Biochemist: The target is the Holliday junction resolvase RuvC from Nocardioidaceae, possibly a single domain of it: MLRVLGANATAGTLWFVIADDAVLSTPDTVSFQLASGKSRSDALRAGADELAAFLQRHKVDRVALAEPQPTQTTYQSLLGRMTVEIVLEFGASAVGIELERVSRQRIKASLGLDGRGSTSDFAKTYIDEPLAPHWTKKRDVAAMAALACS

The starting design is a 71-residue minibinder: MEIVERGFKELDKFLRSISKHGPDEVIGLREKKEELMKSSSISDPFDILSSLLEFVEKVYKKLKKKKKKKK

Predicted starting complex, target first:
């Protein structure tokens, strides 16, 4: 069966949920940020190594990374988000794990959802039991991405 | 090498989303990527990615300064 890591980035932090045969669980680390106090290149390398080890440790078969919605978010926040998303992609590639970027539209289609709303809005009705910690607008979106690719 | 291409595609999308004049900035990003890929002293994909991120950050700062100016 398929073990999917759902990921969602907010302002330079990645948030994680594991879907193991569509059953949601929390990995040993719920979030990731780039190290401070290093050159950018060194921080990117260290982050990619850390995420590669994380993926292997949890025996992840596939990464489902939620795409950002077009919003009134600052460009600086979007750049931070993109940076950690790319680092996750590098980590997954380093250990041969497939990473898929999953749009809100794909999540809706895959899970048979209709209507308006953010991915987090859909999570409120689609997922009966929220996981702790850092669920709303963080790990709930990661969970929806993981379920869409399960 | 493939990872650099994926990172480039995401940065390209970002530049297009923040600039209505996208062609000049997008061409600059592509030229920077090609320059770095040809350099024998910068073959590490993390060094290449770091340089591309720096380029995009500079473009963003220029666009922010243009928005503050009244014309």
């Amino acid at each position: 069966m398929l073990r999917v890591l759902g990921a969602n980035a907010t302002a330079g932090t990645l948030w994680f949920v594991i879907a193991d045969d569509a059953v949601l669980s929390t990995p040993d680390t719920v979030s990731f940020q780039l190290a401070s106090g290093k050159s950018r290149s060194d921080a990117l390398r260290a982050g990619a190594d850390e995420l590669a080890a994380f993926l292997q440790r949890h025996k992840v078969d596939r990464v489902a990374l939620a795409e950002p919605q077009p919003t009134q978010t600052t460009y600086q926040s979007l750049l931070g988000r993109m940076t950690v998303e790319i680092v996750l992609e590098f980590g997954a590639s380093a250990v041969g794990i497939e990473l898929e970027r999953v749009s809100r539209q794909r999540i809706k289609a895959s899970l048979g959802l209709d209507g308006r709303g953010s991915t987090s809005d859909f999570a409120k009705t689609y997922i009966d039991e929220p996981l702790a910690p850092h669920w709303t607008k963080k790990r709930d979106v990661a969970a929806m991405a993981a379920l869409a690719c399960s | 090498m493939e990872i650099v291409e994926r990172g480039f595609k995401e940065l390209d999308k970002f530049l297009r989303s923040i600039s209505k004049h996208g062609p000049d900035e997008v061409i600059g990003l592509r030229e920077k990527k090609e320059e770095l890929m040809k350099s024998s002293s910068i073959s590490d994909p993390f060094d290449i990615l770091s340089s591309l991120l720096e380029f995009v950050e500079k473009v963003y700062k220029k666009l922010k300064k243009k928005k503050k100016k009244k014309k």

How does it sit?

Structural biologist: Every structure here, and every gain, loss or tie, is a computed estimate rather than a measurement. The binder uses its first and third helices. From helix 1, Ile3, Leu11, Phe14 and Ile18 cover a greasy strip of the target that includes Phe90, Ile86, Met82 and Tyr75, while Glu10 pairs with target Arg101. From helix 3, Phe46, Leu49 and Leu53 gather around target Leu44, and Tyr60 meets target Tyr75. Binder Asp44, Asp47 and Glu57 make polar links to target Arg45, Ser41 and Arg40, respectively.

Biochemist: What does the first step, D44Q/D47L, do?

Structural biologist: It ranks worse, and the complex cannot be modelled reliably. Loop residue Asp44 gives up the charge that pairs with target Arg45, and leucine cannot replace Asp47's hydrogen bond to target Ser41. Either loss could be responsible. The start remains our working design.

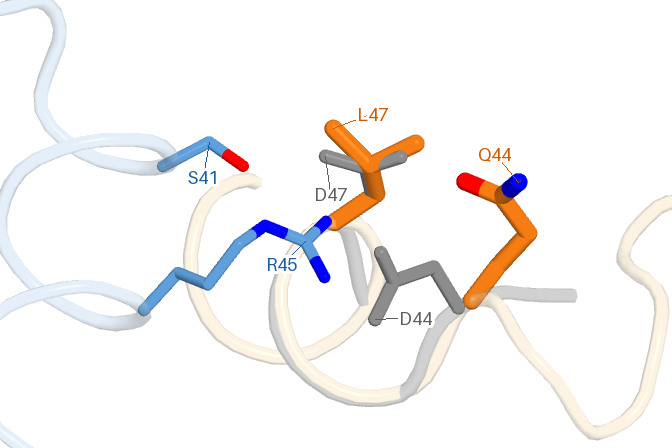
D44Q/D47L beside target Ser41 and Arg45, with old side chains gray, new ones orange and target residues blue. Throughout, dashed lines are the polar contacts of just the one model drawn; a bond that most other predictions lack is treated as absent in the text.

Biochemist: And I3M/L53Y?

Structural biologist: It ranks about level. Met3 keeps the contact with target Phe90. Tyr53 stays against target Arg40 but trades Leu44 for Leu79 and Thr83, while binder Glu10 loses its salt bridge. Neither substitution is kept.

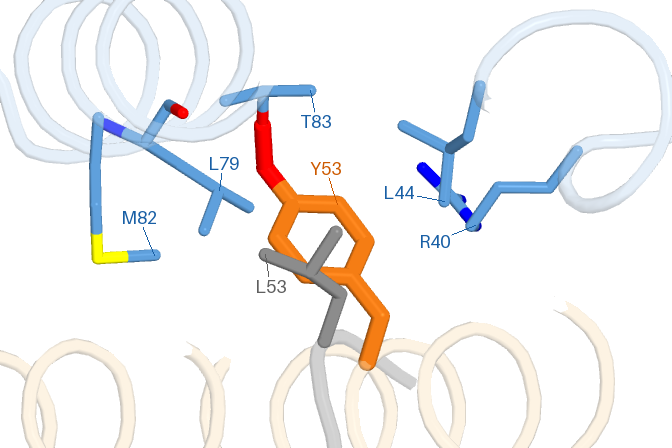
L53Y among target Arg40, Leu44, Leu79, Met82 and Thr83.

Biochemist: What about E54D/K67P, both in helix 3?

Structural biologist: Predicted affinity is essentially unchanged. Glu54 only grazes target Arg40, whereas the shorter Asp54 forms a salt bridge with it. Pro67 drops lysine's faint contact with target Tyr75, and proline generally disturbs helices, so opposing effects may cancel.

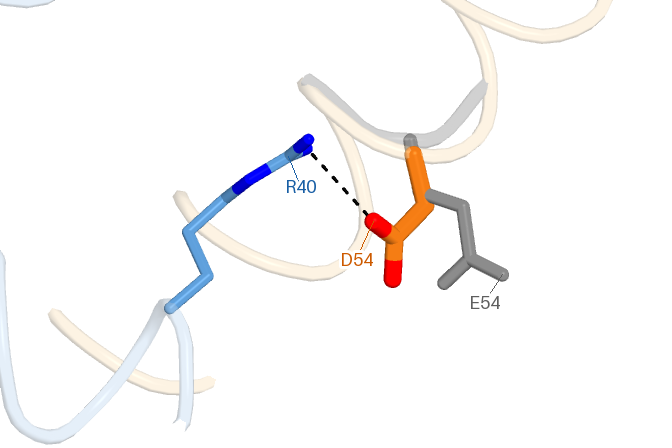
E54D next to target Arg40.

Biochemist: How does I3L/I18V fare?

Structural biologist: It ties with the working design. Leu3 reaches target Ser93 as well as Phe90, but the smaller Val18 no longer holds target Tyr75, and binder Phe14 leaves target Leu79.

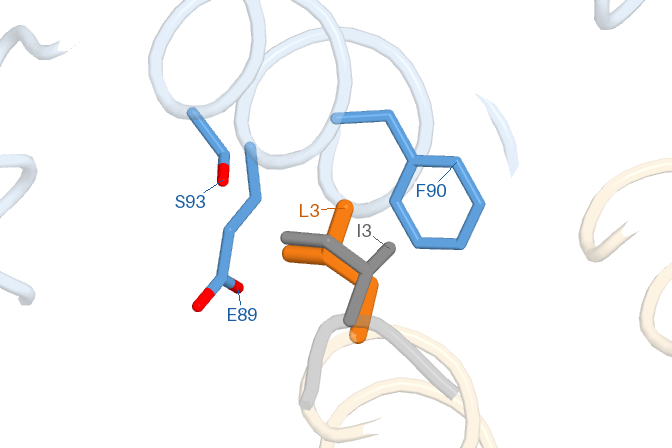
I3L near target Glu89, Phe90 and Ser93.

Biochemist: And I3L/E10T?

Structural biologist: The ranking hardly moves. Leu3 again adds target Ser93. Thr10 gives up the salt bridge to target Arg101 and lies against Met82 and Ile86, while binder Tyr60 gains a hydrogen bond to the backbone of target Gln76. That salt bridge seems replaceable.

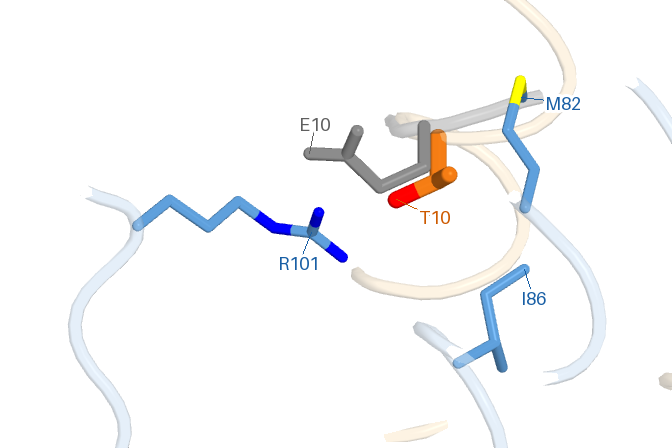
E10T with target Met82, Ile86 and Arg101.

Biochemist: What happens with E10I/S50A?

Structural biologist: It performs about the same in silico. Ile10 leaves target Arg101 to rest against Ile86 and Glu89, and Ala50 fits beside target Arg40 and Ser41 as serine does. Binder Lys61 picks up target Tyr75, but Ile18 lets go of it.

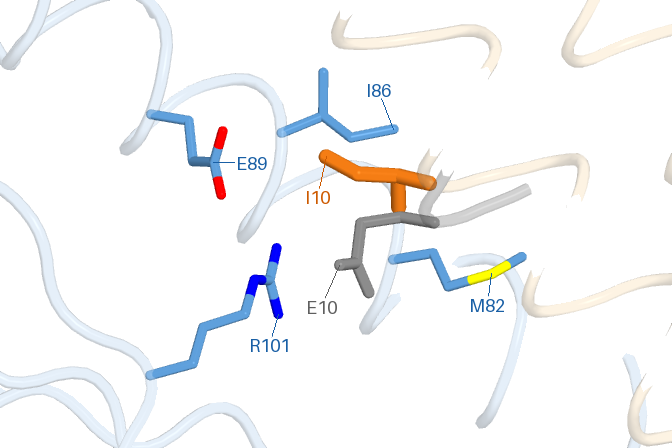
E10I with target Met82, Ile86, Glu89 and Arg101.

Biochemist: Next, G7P/F46Y?

Structural biologist: It ranks neither better nor worse. Pro7 meets target Ile86 and Phe90, where glycine offers almost nothing, and Tyr46 preserves phenylalanine's contacts with target Leu44, Arg45, Ala48 and Phe90. However, binder Glu10 loses target Ile86, and binder Arg6 nears the similarly charged target Arg101. We still have the starting design.

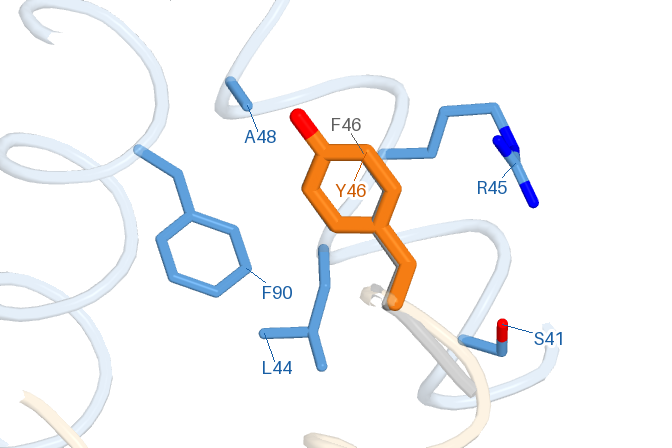
F46Y against target Ser41, Leu44, Arg45, Ala48 and Phe90.

Biochemist: What comes of D44R/F46L?

Structural biologist: It underperforms in silico, with no dependable placement of the binder. Arg44 puts a positive charge where aspartate pairs with target Arg45, and Leu46 removes the ring lying between target Leu44 and Phe90. Repulsion and poorer packing are both plausible causes.

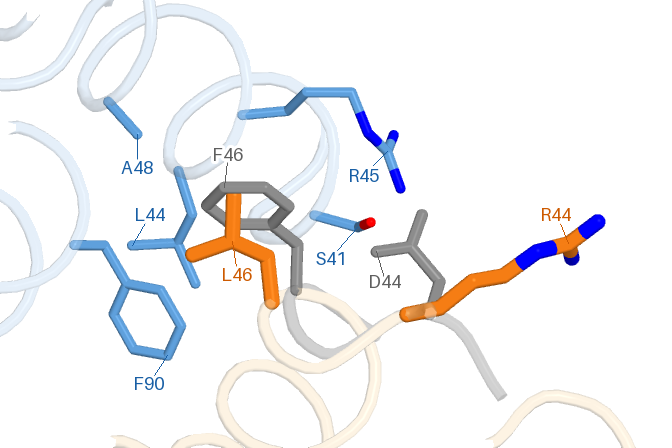
D44R/F46L near target Ser41, Leu44, Arg45, Ala48 and Phe90.

Biochemist: And F46Y/E57I?

Structural biologist: Predicted affinity is lower, and the binding mode is again uncertain. Isoleucine cannot make Glu57's salt bridge to target Arg40. Since Tyr46 is tolerated alongside Pro7, suspicion falls on the lost acid, though E57I is not seen alone.

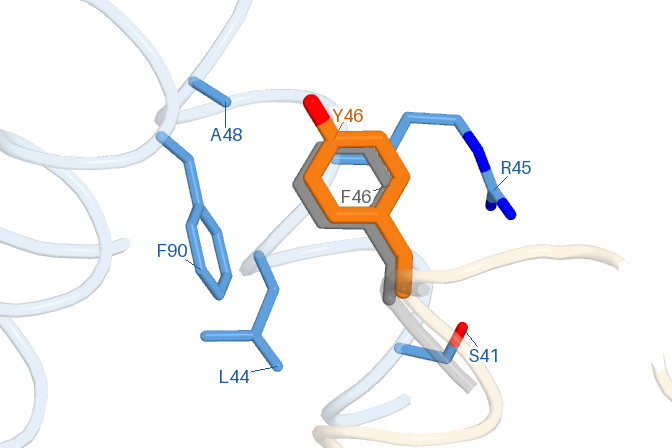
F46Y beside target Ser41, Leu44, Arg45, Ala48 and Phe90.

Biochemist: Where does L49M/E54D land?

Structural biologist: It outperforms the start in silico and becomes the working design. Met49 retains target Ile86 and Phe90, though not Leu44 in this model. Asp54 bridges to target Arg40, and binder Ser50 gains a hydrogen bond to the backbone of target Ser41. Flexible methionine may help the helix settle, but Asp54, neutral when paired with Pro67, could contribute too.

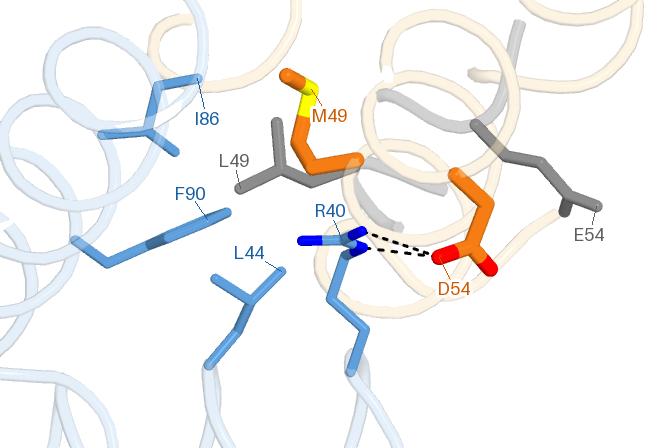
L49M/E54D with target Arg40, Leu44, Ile86 and Phe90.

Biochemist: On that background, what does R6N/L53F do?

Structural biologist: Predicted affinity stays about where it is. Asn6 loses the salt bridge that Arg6 now makes with target Glu89, but also escapes the positive charge of target Arg101. Phe53 exchanges target Met82 for Ile86, which binder Met49 vacates. We keep neither substitution.

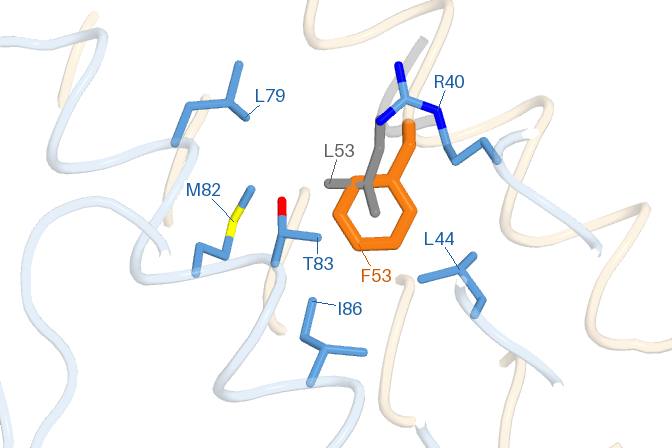
L53F among target Arg40, Leu44, Leu79, Met82, Thr83 and Ile86.

Biochemist: How about L11S/S50N?

Structural biologist: That pair ranks worse. Ser11, like leucine in the working design, only brushes target Met82. Asn50 gains a hydrogen bond to target Arg40 but loses the one to the Ser41 backbone. The larger residue may fit poorly, or removing Leu11 may weaken the binder's own core.

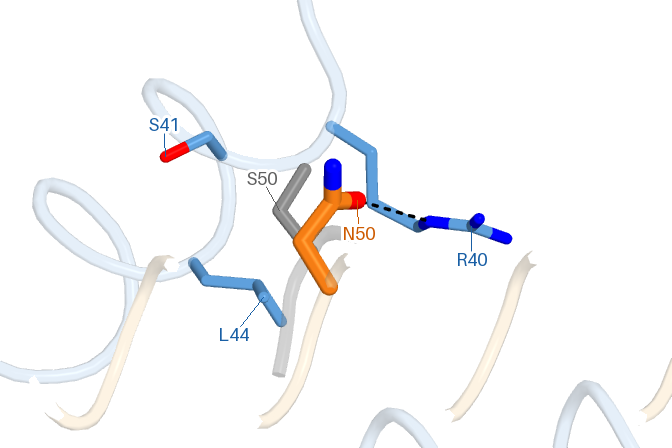
S50N next to target Arg40, Ser41 and Leu44.

Biochemist: And I3H/S50R?

Structural biologist: Its predicted affinity is lower. His3 keeps isoleucine's current neighbors, target Phe90 and Ser93, but is more polar. Arg50 loses the backbone hydrogen bond and brings a positive charge beside target Arg40. With alanine tolerated earlier, position 50 may simply need to be small, though both larger residues come with another substitution.

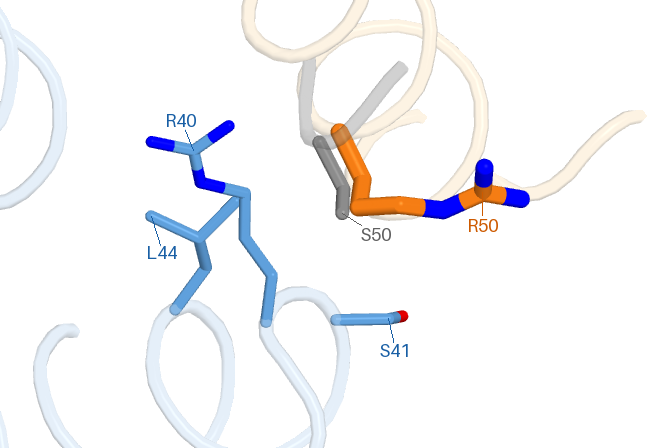
S50R next to target Arg40, Ser41 and Leu44.

Biochemist: What is the result for R6W/D54A?

Structural biologist: It underperforms the working design in silico. Trp6 spreads over target Glu85, Ile86, Glu89 and Arg101 but cannot form the salt bridge to Glu89, and Ala54 forfeits the one to target Arg40. Asn6 loses the same bridge without an overall penalty, which hints at Ala54 or tryptophan's bulk as the cause.

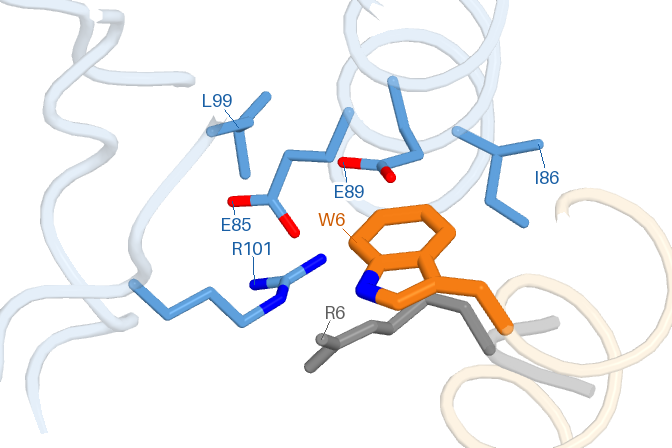
R6W over target Glu85, Ile86, Glu89, Leu99 and Arg101.

Biochemist: What about E10I/F14Y, in helix 1?

Structural biologist: Predicted affinity is higher, and both substitutions join the working design. Glu10 pairs with target Arg101 but by now also sits near the negative Glu85; Ile10 instead nestles against target Met82, Glu85, Ile86 and Glu89. Tyr14 keeps target Leu78 and Met82, adds Pro68 and Arg81, and hydrogen-bonds to Glu85. Binder Lys13 also gains a salt bridge with target Glu67. Ile10 brings no gain alongside Ala50, so tyrosine or the combination probably matters.

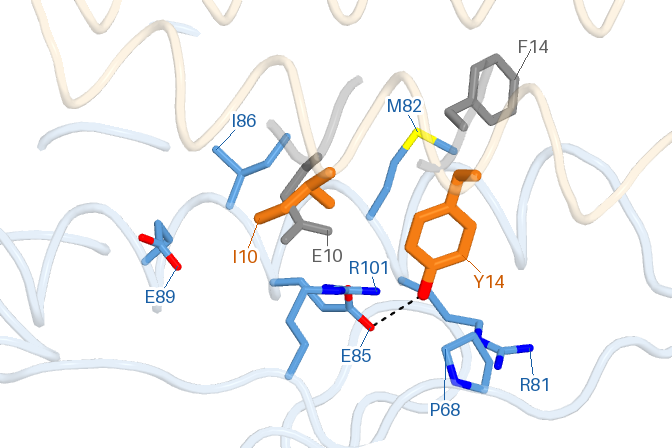
E10I/F14Y, with the old binder laid onto the new pose, near target Pro68, Arg81, Met82, Glu85, Ile86, Glu89 and Arg101.

Biochemist: And Y60S/K61R?

Structural biologist: It ranks about the same and is set aside. Tyr60 now touches target Tyr75, Leu78 and Met82, whereas Ser60 retains only Tyr75. Arg61 loses lysine's contact with that same ring. The contacts don't explain why these losses cost so little.

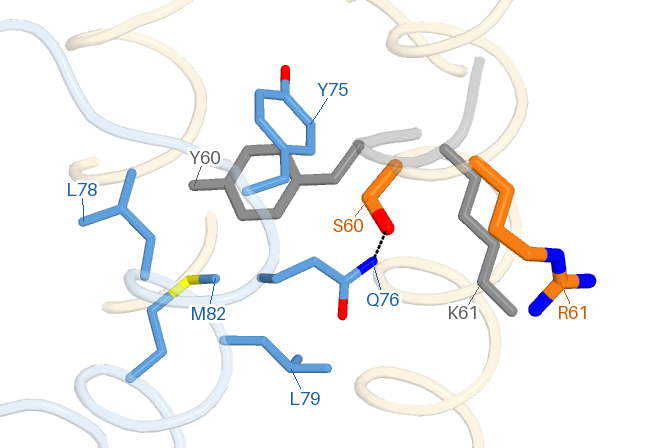
Y60S/K61R near target Tyr75, Gln76, Leu78, Leu79 and Met82.

Biochemist: How does F46E/K61N compare?

Structural biologist: It ranks worse. Glu46 still touches target Leu44, Arg45 and Phe90 but loses Ala48, and Asn61 leaves target Tyr75. Binder Asp47 gains a salt bridge to target Arg45, evidently not enough to compensate. Arg61 also leaves Tyr75, without an overall penalty, so placing a charge on the greasy patch at position 46 is the likelier problem.

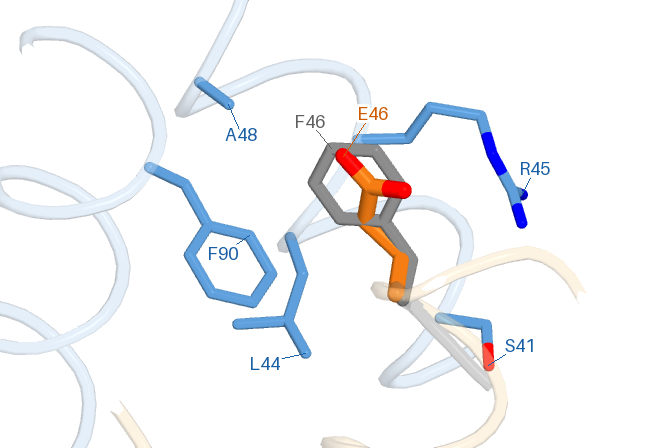
F46E against target Ser41, Leu44, Arg45, Ala48 and Phe90.

Biochemist: What does Y60F/K67R give?

Structural biologist: It outperforms the working design in silico and replaces it. Phe60 keeps target Tyr75, Leu78 and Met82 and adds Leu79; a ring without the hydroxyl plausibly suits these nonpolar neighbors. Binder Arg67 lies against target Tyr75, where lysine has no lasting contact. The gain cannot be assigned to either alone.

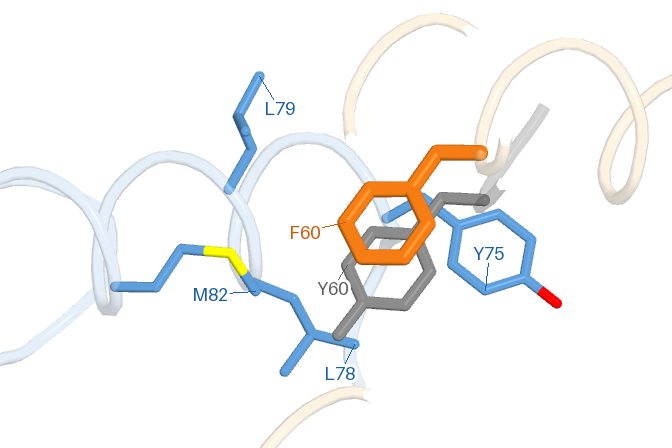
Y60F among target Tyr75, Leu78, Leu79 and Met82.

Biochemist: And K61E/K64E?

Structural biologist: Predicted affinity shows no real change, so the lysines stay. Position 61 now makes no persistent target contact with either residue, and Glu64 leans on target Tyr75 as lysine does. Charge seems to matter little here.

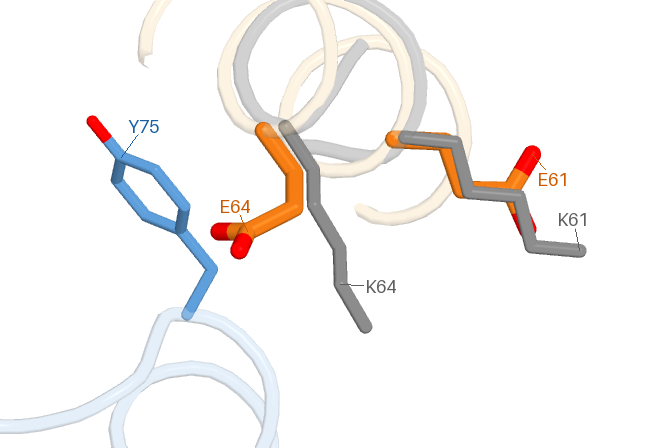
K61E/K64E near target Tyr75.

Biochemist: Which design comes out best overall?

Structural biologist: The one carrying E10I/F14Y/L49M/E54D/Y60F/K67R, which ranks far better than the start and has a confidently predicted interface: MEIVERGFKILDKYLRSISKHGPDEVIGLREKKEELMKSSSISDPFDIMSSLLDFVEKVFKKLKKKRKKKK

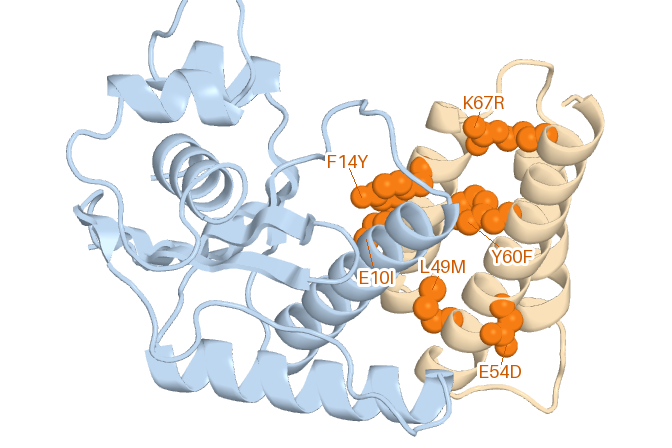
The whole final complex, with the target pale blue, the binder pale orange and side chains that differ from the start as orange spheres.

Biochemist: So what does this target want from a binder?

Structural biologist: The predictions favor nonpolar coverage of the target strip from Tyr75 to Phe90. Binder Ile3, Ile10, Leu11, Met49 and Leu53 supply aliphatic bulk, with an aromatic ring at 46 against target Leu44 and Phe90. Tyrosine at 14 combines packing with a hydrogen bond to target Glu85, while Phe60 and Arg67 help enclose target Tyr75.

Along the polar edge, they favor acids at binder 44, 54 and 57 facing target Arg45 and Arg40, Asp47 for target Ser41, and a small residue at 50. Binder Arg6 and Lys13 complement target Glu89 and Glu67, while the charge at 61 and 64 appears flexible.

They disfavor removing those acids, enlarging position 50, or putting leucine or glutamate at 46. Since the substitutions all come in pairs, these preferences for individual positions remain inferences.